# Designing a nanobody against a RING-CH-type domain

The target is a RING-CH-type domain-containing protein from Candidatus Rokubacteria bacterium.

Target sequence: MDAELIRAKIRHKLRTGDLPDRHLLVLAIGPGTGKRCNACDREIYPSDVQCQCDLAVGGGVWFHKTCFALWKRVLRG

Starting nanobody, numbered sequentially along the chain: QVQLVESGGGSVQAGGSLRLSCAASGSTSRIAIFGWFRQAPGKEREGVAALYTSSGSTYYADSVKGRFTVSLDNAKNTVYLQMNSLKPEDTALYYCAADDILFLVPFYDDLYDYWGQGTQVTVSA

A model of the two together, with the target as the first chain:
């Protein structure tokens, strides 16, 4: 998926509250486990690198490591 | 954004001490973690020490535990690495790194977005 398309999805999800705006904790990094990335909405395959995160209010958020990097860039403006 | 400038590197004989400094500037109030990394010629970059700014908690690589201490001066936005009992195998280019997202894997260097240019430490036998 095009990085600009992913950034656009991230901006939308930040606006709607479907992604956090900084209040998360990265618990683990490793091979994908089949979770759906909360940024791009696509599966994180074992060949991908996954960021497993917790929200401050509870619940999990999963990112491709590449999508996690894009999420940080969007947050920083 | 955040800018990091390391200083304090140099040459020292084995058994000696050095203190590295990393001055942070810019949007420093949101920094959640500082890390010290090093890279010796021909080797991969490795984590050395890390400090979480909110709790003050610190982590060390096994190879430096008991010899190195990381600390933070909040008033100066400067993180330090005190290196005692230096050994030739500590010879490396040392980097300061930081990020505003908290992560529990402090030595995973790809998660840090802010990096200094490095300061050389050379320990002679």
């Amino acid at each position: 998926m095009d990085a600009e398309l992913i950034r656009a999805k991230i901006r939308h999800k930040l606006r709607t509250g479907d992604l956090p705006d900084r209040h998360l904790l990265v618990l683990a990094i490793g091979p994908g486990t089949g979770k759906r990335c909360n940024a791009c909405d696509r599966e994180i395959y074992p060949s991908d690198v996954q960021c497993q995160c917790d929200l401050a209010v509870g619940g999990g958020v999963w990112f491709h490591k590449t999508c996690f990097a894009l999420w940080k860039r969007v947050l920083r403006g | 954004q955040v800018q990091l400038v390391e200083s304090g590197g140099g040459s020292v004989q084995a058994g000696g001490s050095l203190r590295l400094s990393c001055a942070a500037s810019g949007s420093t109030s949101r920094i959640a973690i500082f890390g010290w990394f090093r890279q010796a010629p021909g080797k991969e970059r490795e984590g050395v020490a890390a400090l979480y700014t909110s709790s003050g908690s610190t982590y060390y690589a096994d190879s430096v535990k008991g010899r190195f201490t990381v600390s933070l001066d909040n008033a100066k936005n400067t993180v330090y690495l005190q290196m005692n009992s230096l050994k030739p195998e500590d010879t490396a280019l040392y980097y300061c790194a930081a990020d505003d997202i908290l992560f529990l894997v402090p030595f995973y260097d790809d998660l840090y977005d802010y990096w200094g240019q490095g300061t050389q430490v050379t320990v002679s036998a």

All structures and binding outcomes here come from computed predictions, and none has been measured.

## CDR3 along the target's strand

The first step puts glutamine in place of Leu102, and phenylalanine in place of both Tyr108 and Leu111, all in the binder's CDR3 loop. Predicted binding is reduced. Phe108 still touches the target's Ile29, and Phe111 adds contact with its Val26 and Cys51. However, position 102 loses its backbone hydrogen bond to that valine, and binder Asp100 loses its salt bridge to target Arg22. These losses may outweigh the extra packing. The starting sequence remains the working design, on which the next step builds.

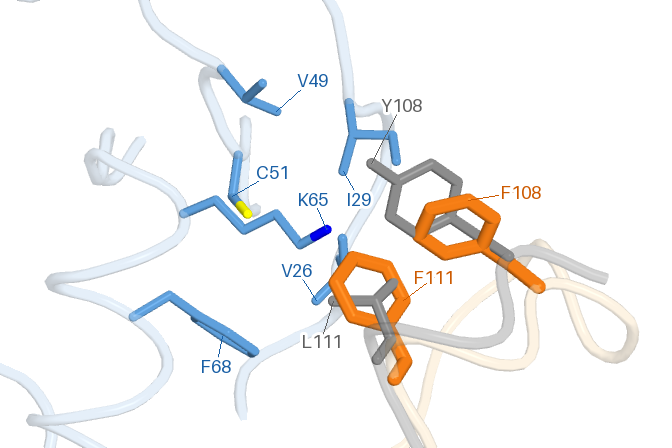
Phenylalanine at 108 and 111 near target Val26, Ile29, Cys51 and Phe68, with old side chains gray, new ones orange and target residues blue. The close-ups each come from a single predicted structure, whose polar contacts are dashed; some don't hold up in repeat predictions, and the text doesn't count them.

Next come threonine in place of Arg30 in CDR1, isoleucine in place of Leu102 and asparagine in place of Tyr108. This variant comes out behind in the prediction. Removing the positive charge near the target's Arg22 might be expected to help, but the complex is too uncertain to show what the new side chains do.

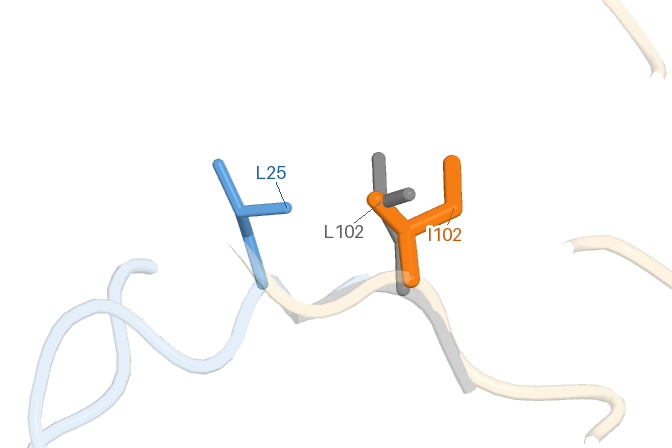
Isoleucine in place of Leu102, beside target Leu25.

With methionine in place of Leu104, isoleucine in place of Val105, tryptophan in place of Tyr108 and threonine in place of Leu111, predicted binding is greatly reduced. No reliable arrangement emerges. Leu111 ordinarily rests against the target's Ile29 and Phe68, and a small polar threonine may cover them poorly, though any of the substitutions could be responsible.

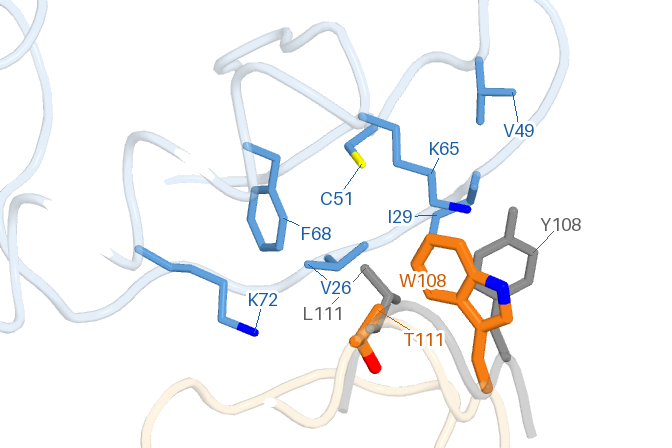
Threonine at 111 and tryptophan at 108, with target Val26, Ile29 and Phe68.

Another step tries phenylalanine in place of Leu102, isoleucine in place of Phe103 and methionine in place of Tyr108. It falls behind in the prediction. The original residues touch the target's Leu25, Val26 and Ile29, respectively. Although all the replacements are hydrophobic, the model cannot place this binder with confidence, which suggests that shape matters too.

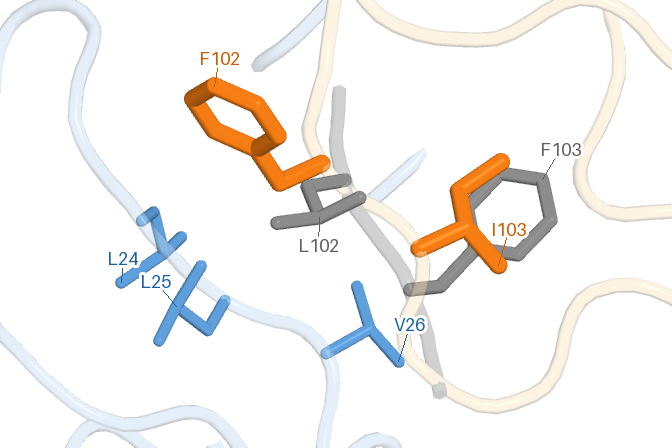
Phenylalanine at 102 and isoleucine at 103, by target Leu24, Leu25 and Val26.

## CDR3 beside the target's helix

Leucine in place of Tyr108, glutamate in place of Asp113 and glutamine in place of Tyr114 together leave predicted binding sharply reduced. In the working design, Asp113 forms salt bridges with Lys72 and Arg76 on the target's helix, while Tyr114 lies against that arginine and hydrogen-bonds to it. Glutamate preserves the charge with a longer reach, but without a dependable structure the cause stays open.

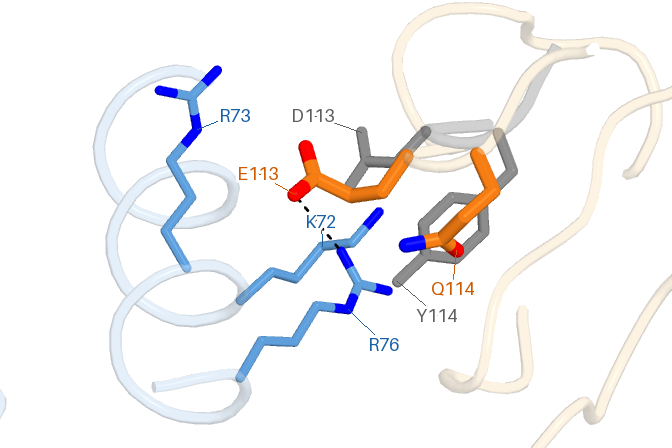
Glutamate at 113 and glutamine at 114, near target Lys72 and Arg76.

With glutamine in place of Ile101 and arginine in place of Leu102, predicted binding is essentially unchanged. Gln101 keeps the packing on the target's Trp71 and Lys72, adds Phe68, and uses its polar tip to hydrogen-bond to the backbone of target Leu24. Arg102 keeps the leucine's contacts. Binder Arg30 no longer sits near target Arg22, but Asp100 also loses its salt bridge there, so gains and losses may cancel. The pair is not adopted at this step.

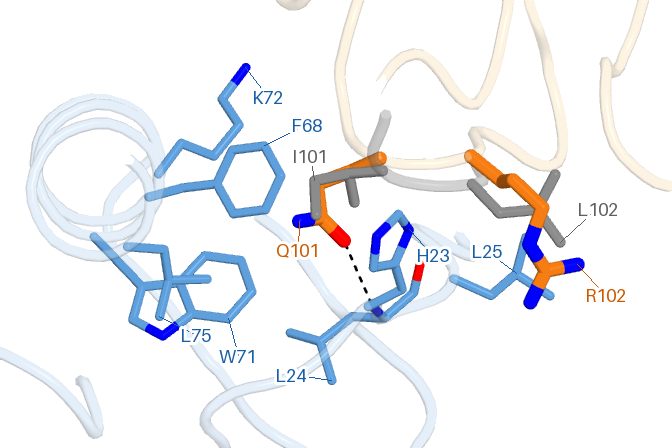
Glutamine at 101 and arginine at 102, among target Leu24, Leu25, Phe68, Trp71 and Lys72.

The following step repeats those two substitutions and adds arginine in place of Leu104 and tryptophan in place of Asp110. Predicted binding is improved. Arg104 keeps the backbone hydrogen bond to the target's Val26 and lies across both Leu25 and Leu27, as the long hydrocarbon stem of arginine allows. Trp110 trades a salt bridge with target Lys65 for broad packing on Ile29, Val49, Cys51 and that same lysine. Since the substitutions at 101 and 102 were neutral by themselves, the gain probably involves one or both additions. All four enter the working design.

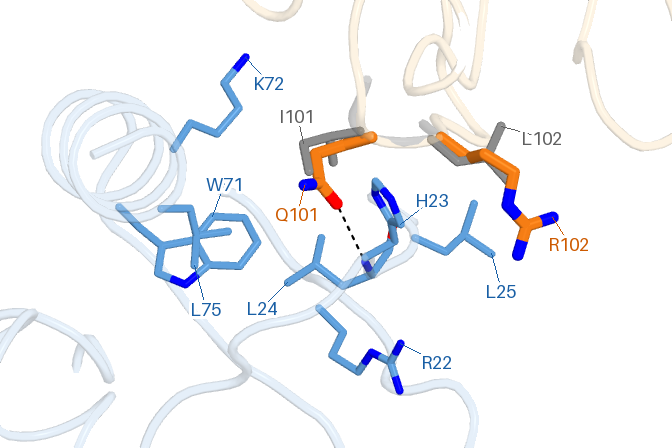
Glutamine at 101 and arginine at 102, with target His23, Leu24, Leu25, Trp71 and Lys72.

## The strand contacts and the surrounding loops

Aspartate in place of Tyr52 in CDR2, together with leucine in place of Phe103, comes out far ahead in the prediction. Position 52 makes no lasting target contact in either form, and Leu103 touches the target's Val26 as phenylalanine did. Binder Arg102 gains a backbone hydrogen bond to target Leu24. Leucine may let the loop lie better along the strand, but the contacts cannot divide the credit or fully explain so large a gain. Both substitutions are kept.

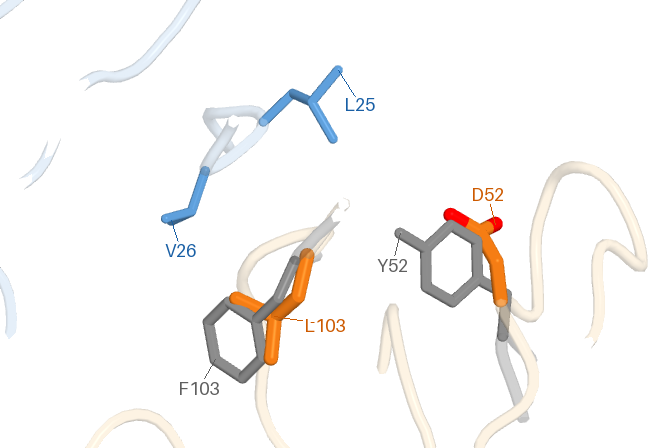
Leucine at 103 and aspartate at 52, shown with target Leu25 and Val26.

The next variant carries tyrosine in place of Arg30, glutamine in place of Tyr108, and isoleucine in place of both Arg104 and Trp110. Predicted binding is heavily reduced, and the binder's position becomes uncertain. Isoleucine is shorter than either residue it replaces, so it may fail to span the target's Leu25 and Leu27 from 104, or to cover the patch around Val49 from 110.

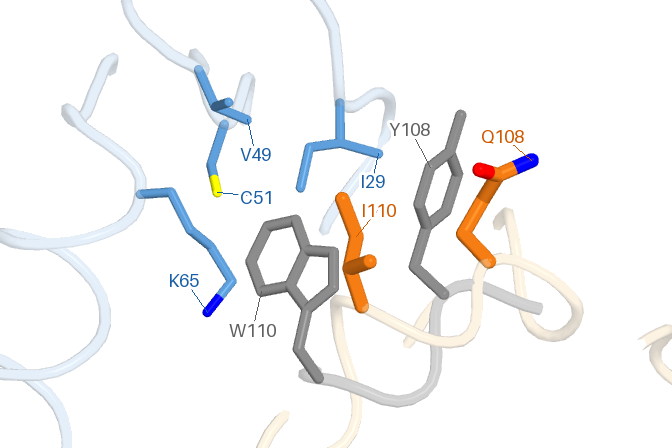
Isoleucine at 110 and glutamine at 108, near target Ile29, Val49, Cys51 and Lys65.

Glycine in place of both Asp100 and Arg104, with proline in place of Val105, finishes far behind in the prediction. The backbone hydrogen bonds from 100 and 104 to the target's His23 and Val26 survive. Yet Gly104 has no side chain to lay on target Leu25 and Leu27, and Pro105 gives up the valine's hold on Leu27 and Ala28. Backbone pairing appears to need support from side-chain packing.

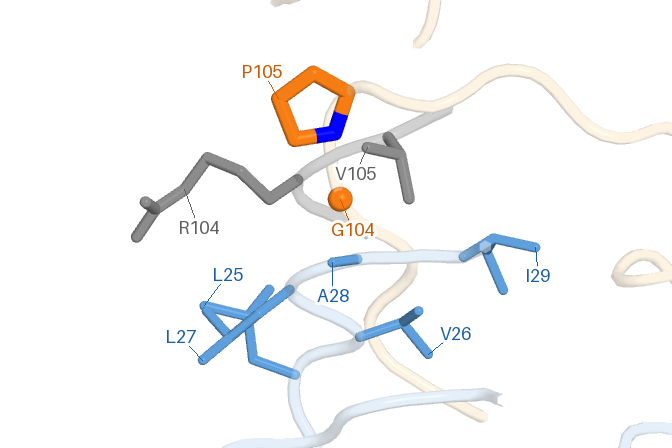
Glycine at 104 and proline at 105, along the target strand from Leu25 to Ile29.

When glycine goes in place of Tyr108, glutamine in place of Leu111 and serine in place of Tyr114, predicted binding is greatly reduced. The model offers no trustworthy complex. Tyr114 only grazes the target's Arg76 in the working design, so a likelier cost is a polar residue at 111, facing the target's nonpolar Ile29 and Phe68. The other substitutions may contribute.

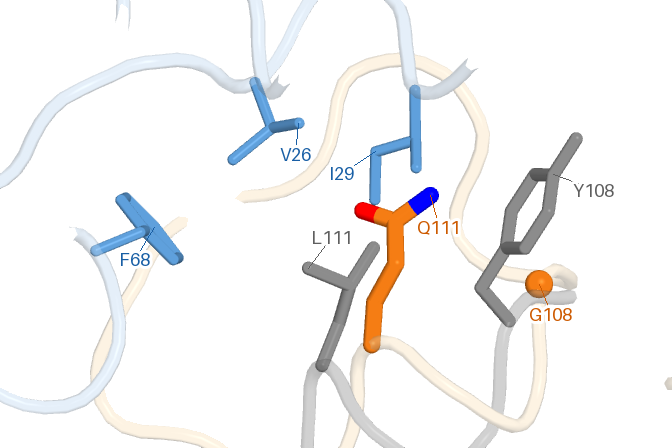
Glutamine at 111 and glycine at 108, with target Val26, Ile29 and Phe68.

A further step puts serine in place of Arg30 and glycine in place of Ala32, both in CDR1, and valine in place of Tyr108. It comes out ahead in the prediction. Ser30 skims the target's His23 as arginine did, position 32 stays out of steady contact, and Val108 gives up the packing on target Ile29. Binder Tyr114 regains its hydrogen bond to target Arg76, while Asp100 and Val105 lose contacts with target His23 and Leu27. This does not clearly explain the gain, but an aromatic ring at 108 is evidently dispensable. All three substitutions join the working design.

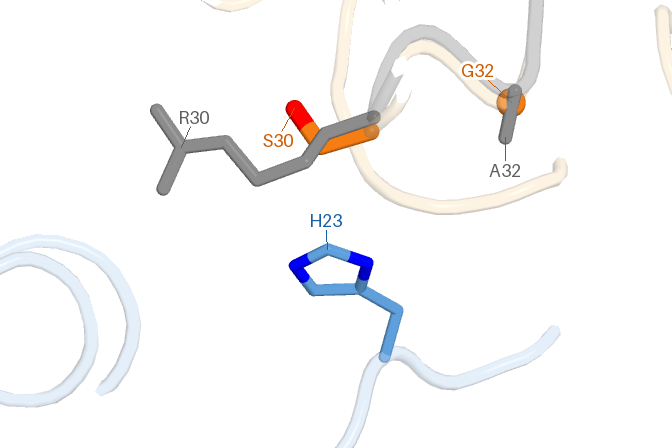
Serine at 30 and glycine at 32, near target His23.

## CDR3 across the strands and helix

With isoleucine in place of both Leu103 and Leu111, predicted binding is reduced. Both positions keep their target partners, Val26 for 103 and Val26, Ile29, Phe68 and Lys72 for 111. Elsewhere, binder Asp100 loses its salt bridge to target Arg76, Asp113 stops packing on that arginine, and Trp110 loses target Cys51. Isoleucine branches closer to the backbone than leucine, which may shift the loop.

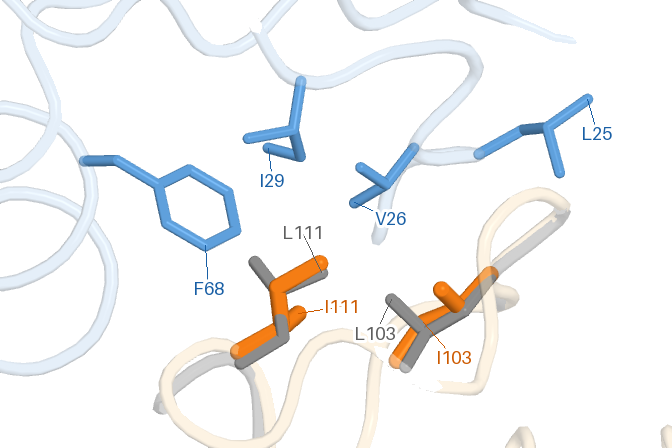
Isoleucine at 103 and 111, against target Val26, Ile29 and Phe68.

Leucine in place of Arg102 and aspartate in place of Trp110 restore two starting residues, and the variant lands far behind in the prediction. Leu102 keeps the arginine's contacts, whereas Asp110 touches only the target's Lys65, abandoning Ile29, Val49 and Cys51. The missing tryptophan is therefore the likelier cause.

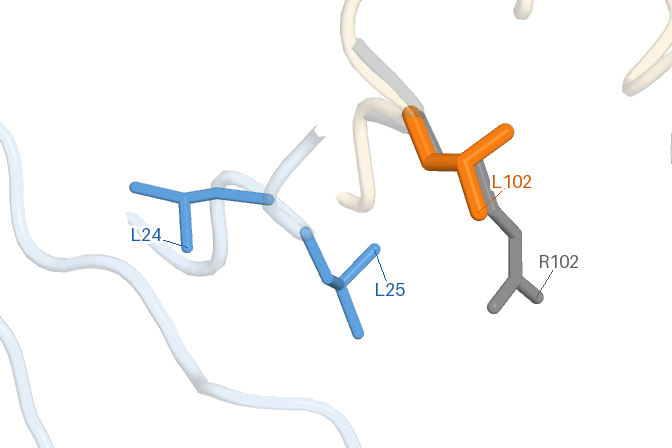
Leucine in place of Arg102, beside target Leu24 and Leu25.

Next are tryptophan in place of Asp99, isoleucine in place of Leu103, asparagine in place of Trp110 and lysine in place of Asp113. Predicted binding is severely reduced, with no credible placement of the binder. Both aspartates had formed salt bridges with the target's Lys72, and a lysine at 113 would probably be repelled by it and by Arg76. Losing the large ring at 110 may add to the cost.

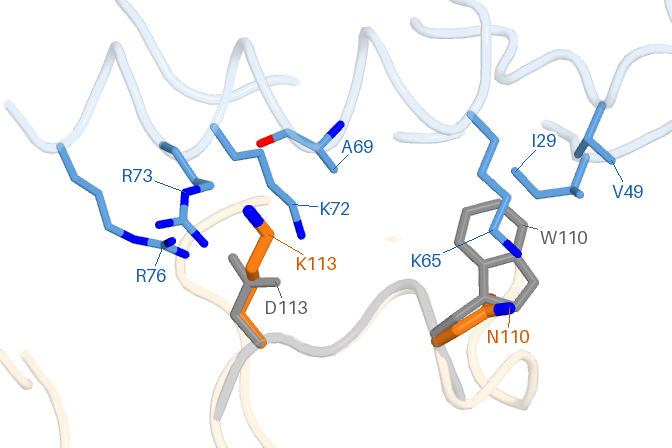
Asparagine at 110 and lysine at 113, overlaid on the working design's pose near target Ile29, Val49, Lys65, Lys72 and Arg76.

Tyrosine in place of Arg102, paired with isoleucine in place of Trp110, comes out far behind in the prediction. Tyr102 keeps the backbone pairing and adds contact with the target's His23. Ile110 touches target Ile29 and Lys65 but misses Val49 and Cys51, and binder Leu111 loses target Phe68. This suggests that position 110 needs breadth as well as hydrophobicity.

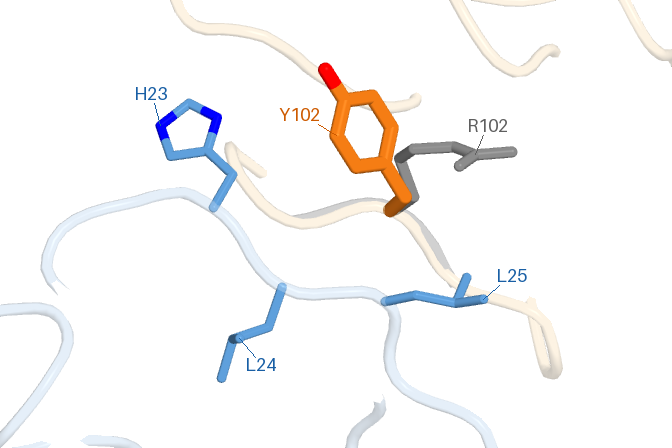
Tyrosine in place of Arg102, with target His23, Leu24 and Leu25.

With tryptophan in place of Leu103 and methionine in place of Arg104, predicted binding is greatly reduced. Trp103 still touches the target's Val26, and Met104 keeps both the backbone bond to it and the packing on Leu25 and Leu27. The contacts do not explain the drop, although excess bulk at 103 or the lost charge at 104 could matter.

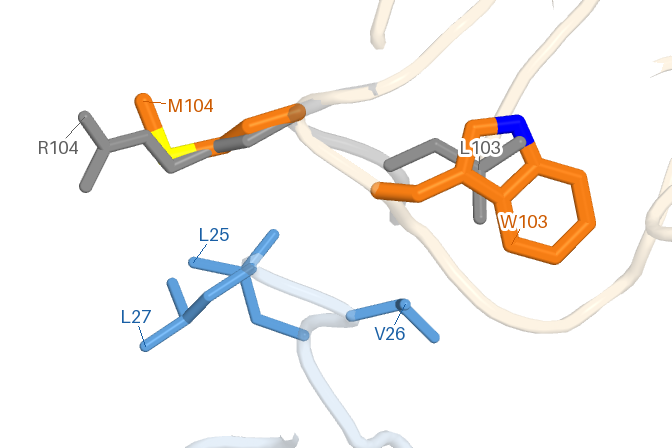
Tryptophan at 103 and methionine at 104, along target Leu25, Val26 and Leu27.

## The whole interface

The best design overall is the one formed when Ser30, Gly32 and Val108 join the earlier Asp52, Gln101, Arg102, Leu103, Arg104 and Trp110. It comes out far ahead of the starting nanobody in the prediction, with a confidently modelled interface.

Final sequence: QVQLVESGGGSVQAGGSLRLSCAASGSTSSIGIFGWFRQAPGKEREGVAALDTSSGSTYYADSVKGRFTVSLDNAKNTVYLQMNSLKPEDTALYYCAADDQRLRVPFVDWLYDYWGQGTQVTVSA

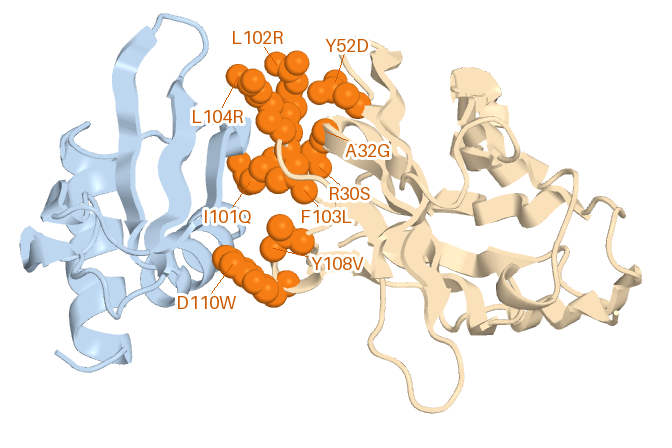
The final complex, with the target pale blue, the binder pale orange and side chains that differ from the start as orange spheres.

The predictions favor a CDR3 whose backbone pairs with the target's Leu24 and Val26 through positions 102 and 104. Along that stretch they favor leucine at 103, a long arginine at 104 over target Leu25 and Leu27, and valine at 105 against Ala28. Glutamine suits 101, where it can both pack on the target's helix and hydrogen-bond to the Leu24 backbone.

They also favor a broad tryptophan at 110, covering target Ile29, Val49, Cys51 and Lys65, and leucine at 111 against Val26, Ile29 and Phe68. The target's positive Lys72 and Arg76 are met by the binder's aspartates at 99, 100 and 113, with Tyr114 hydrogen-bonding to the arginine.

The predictions argue against smaller residues at 110, polar ones at 111, isoleucine or tryptophan at 103, stripping away the packing at 104 and 105, and positive charge at 113. Because every step combines substitutions, each of these preferences is an inference from groups of changes.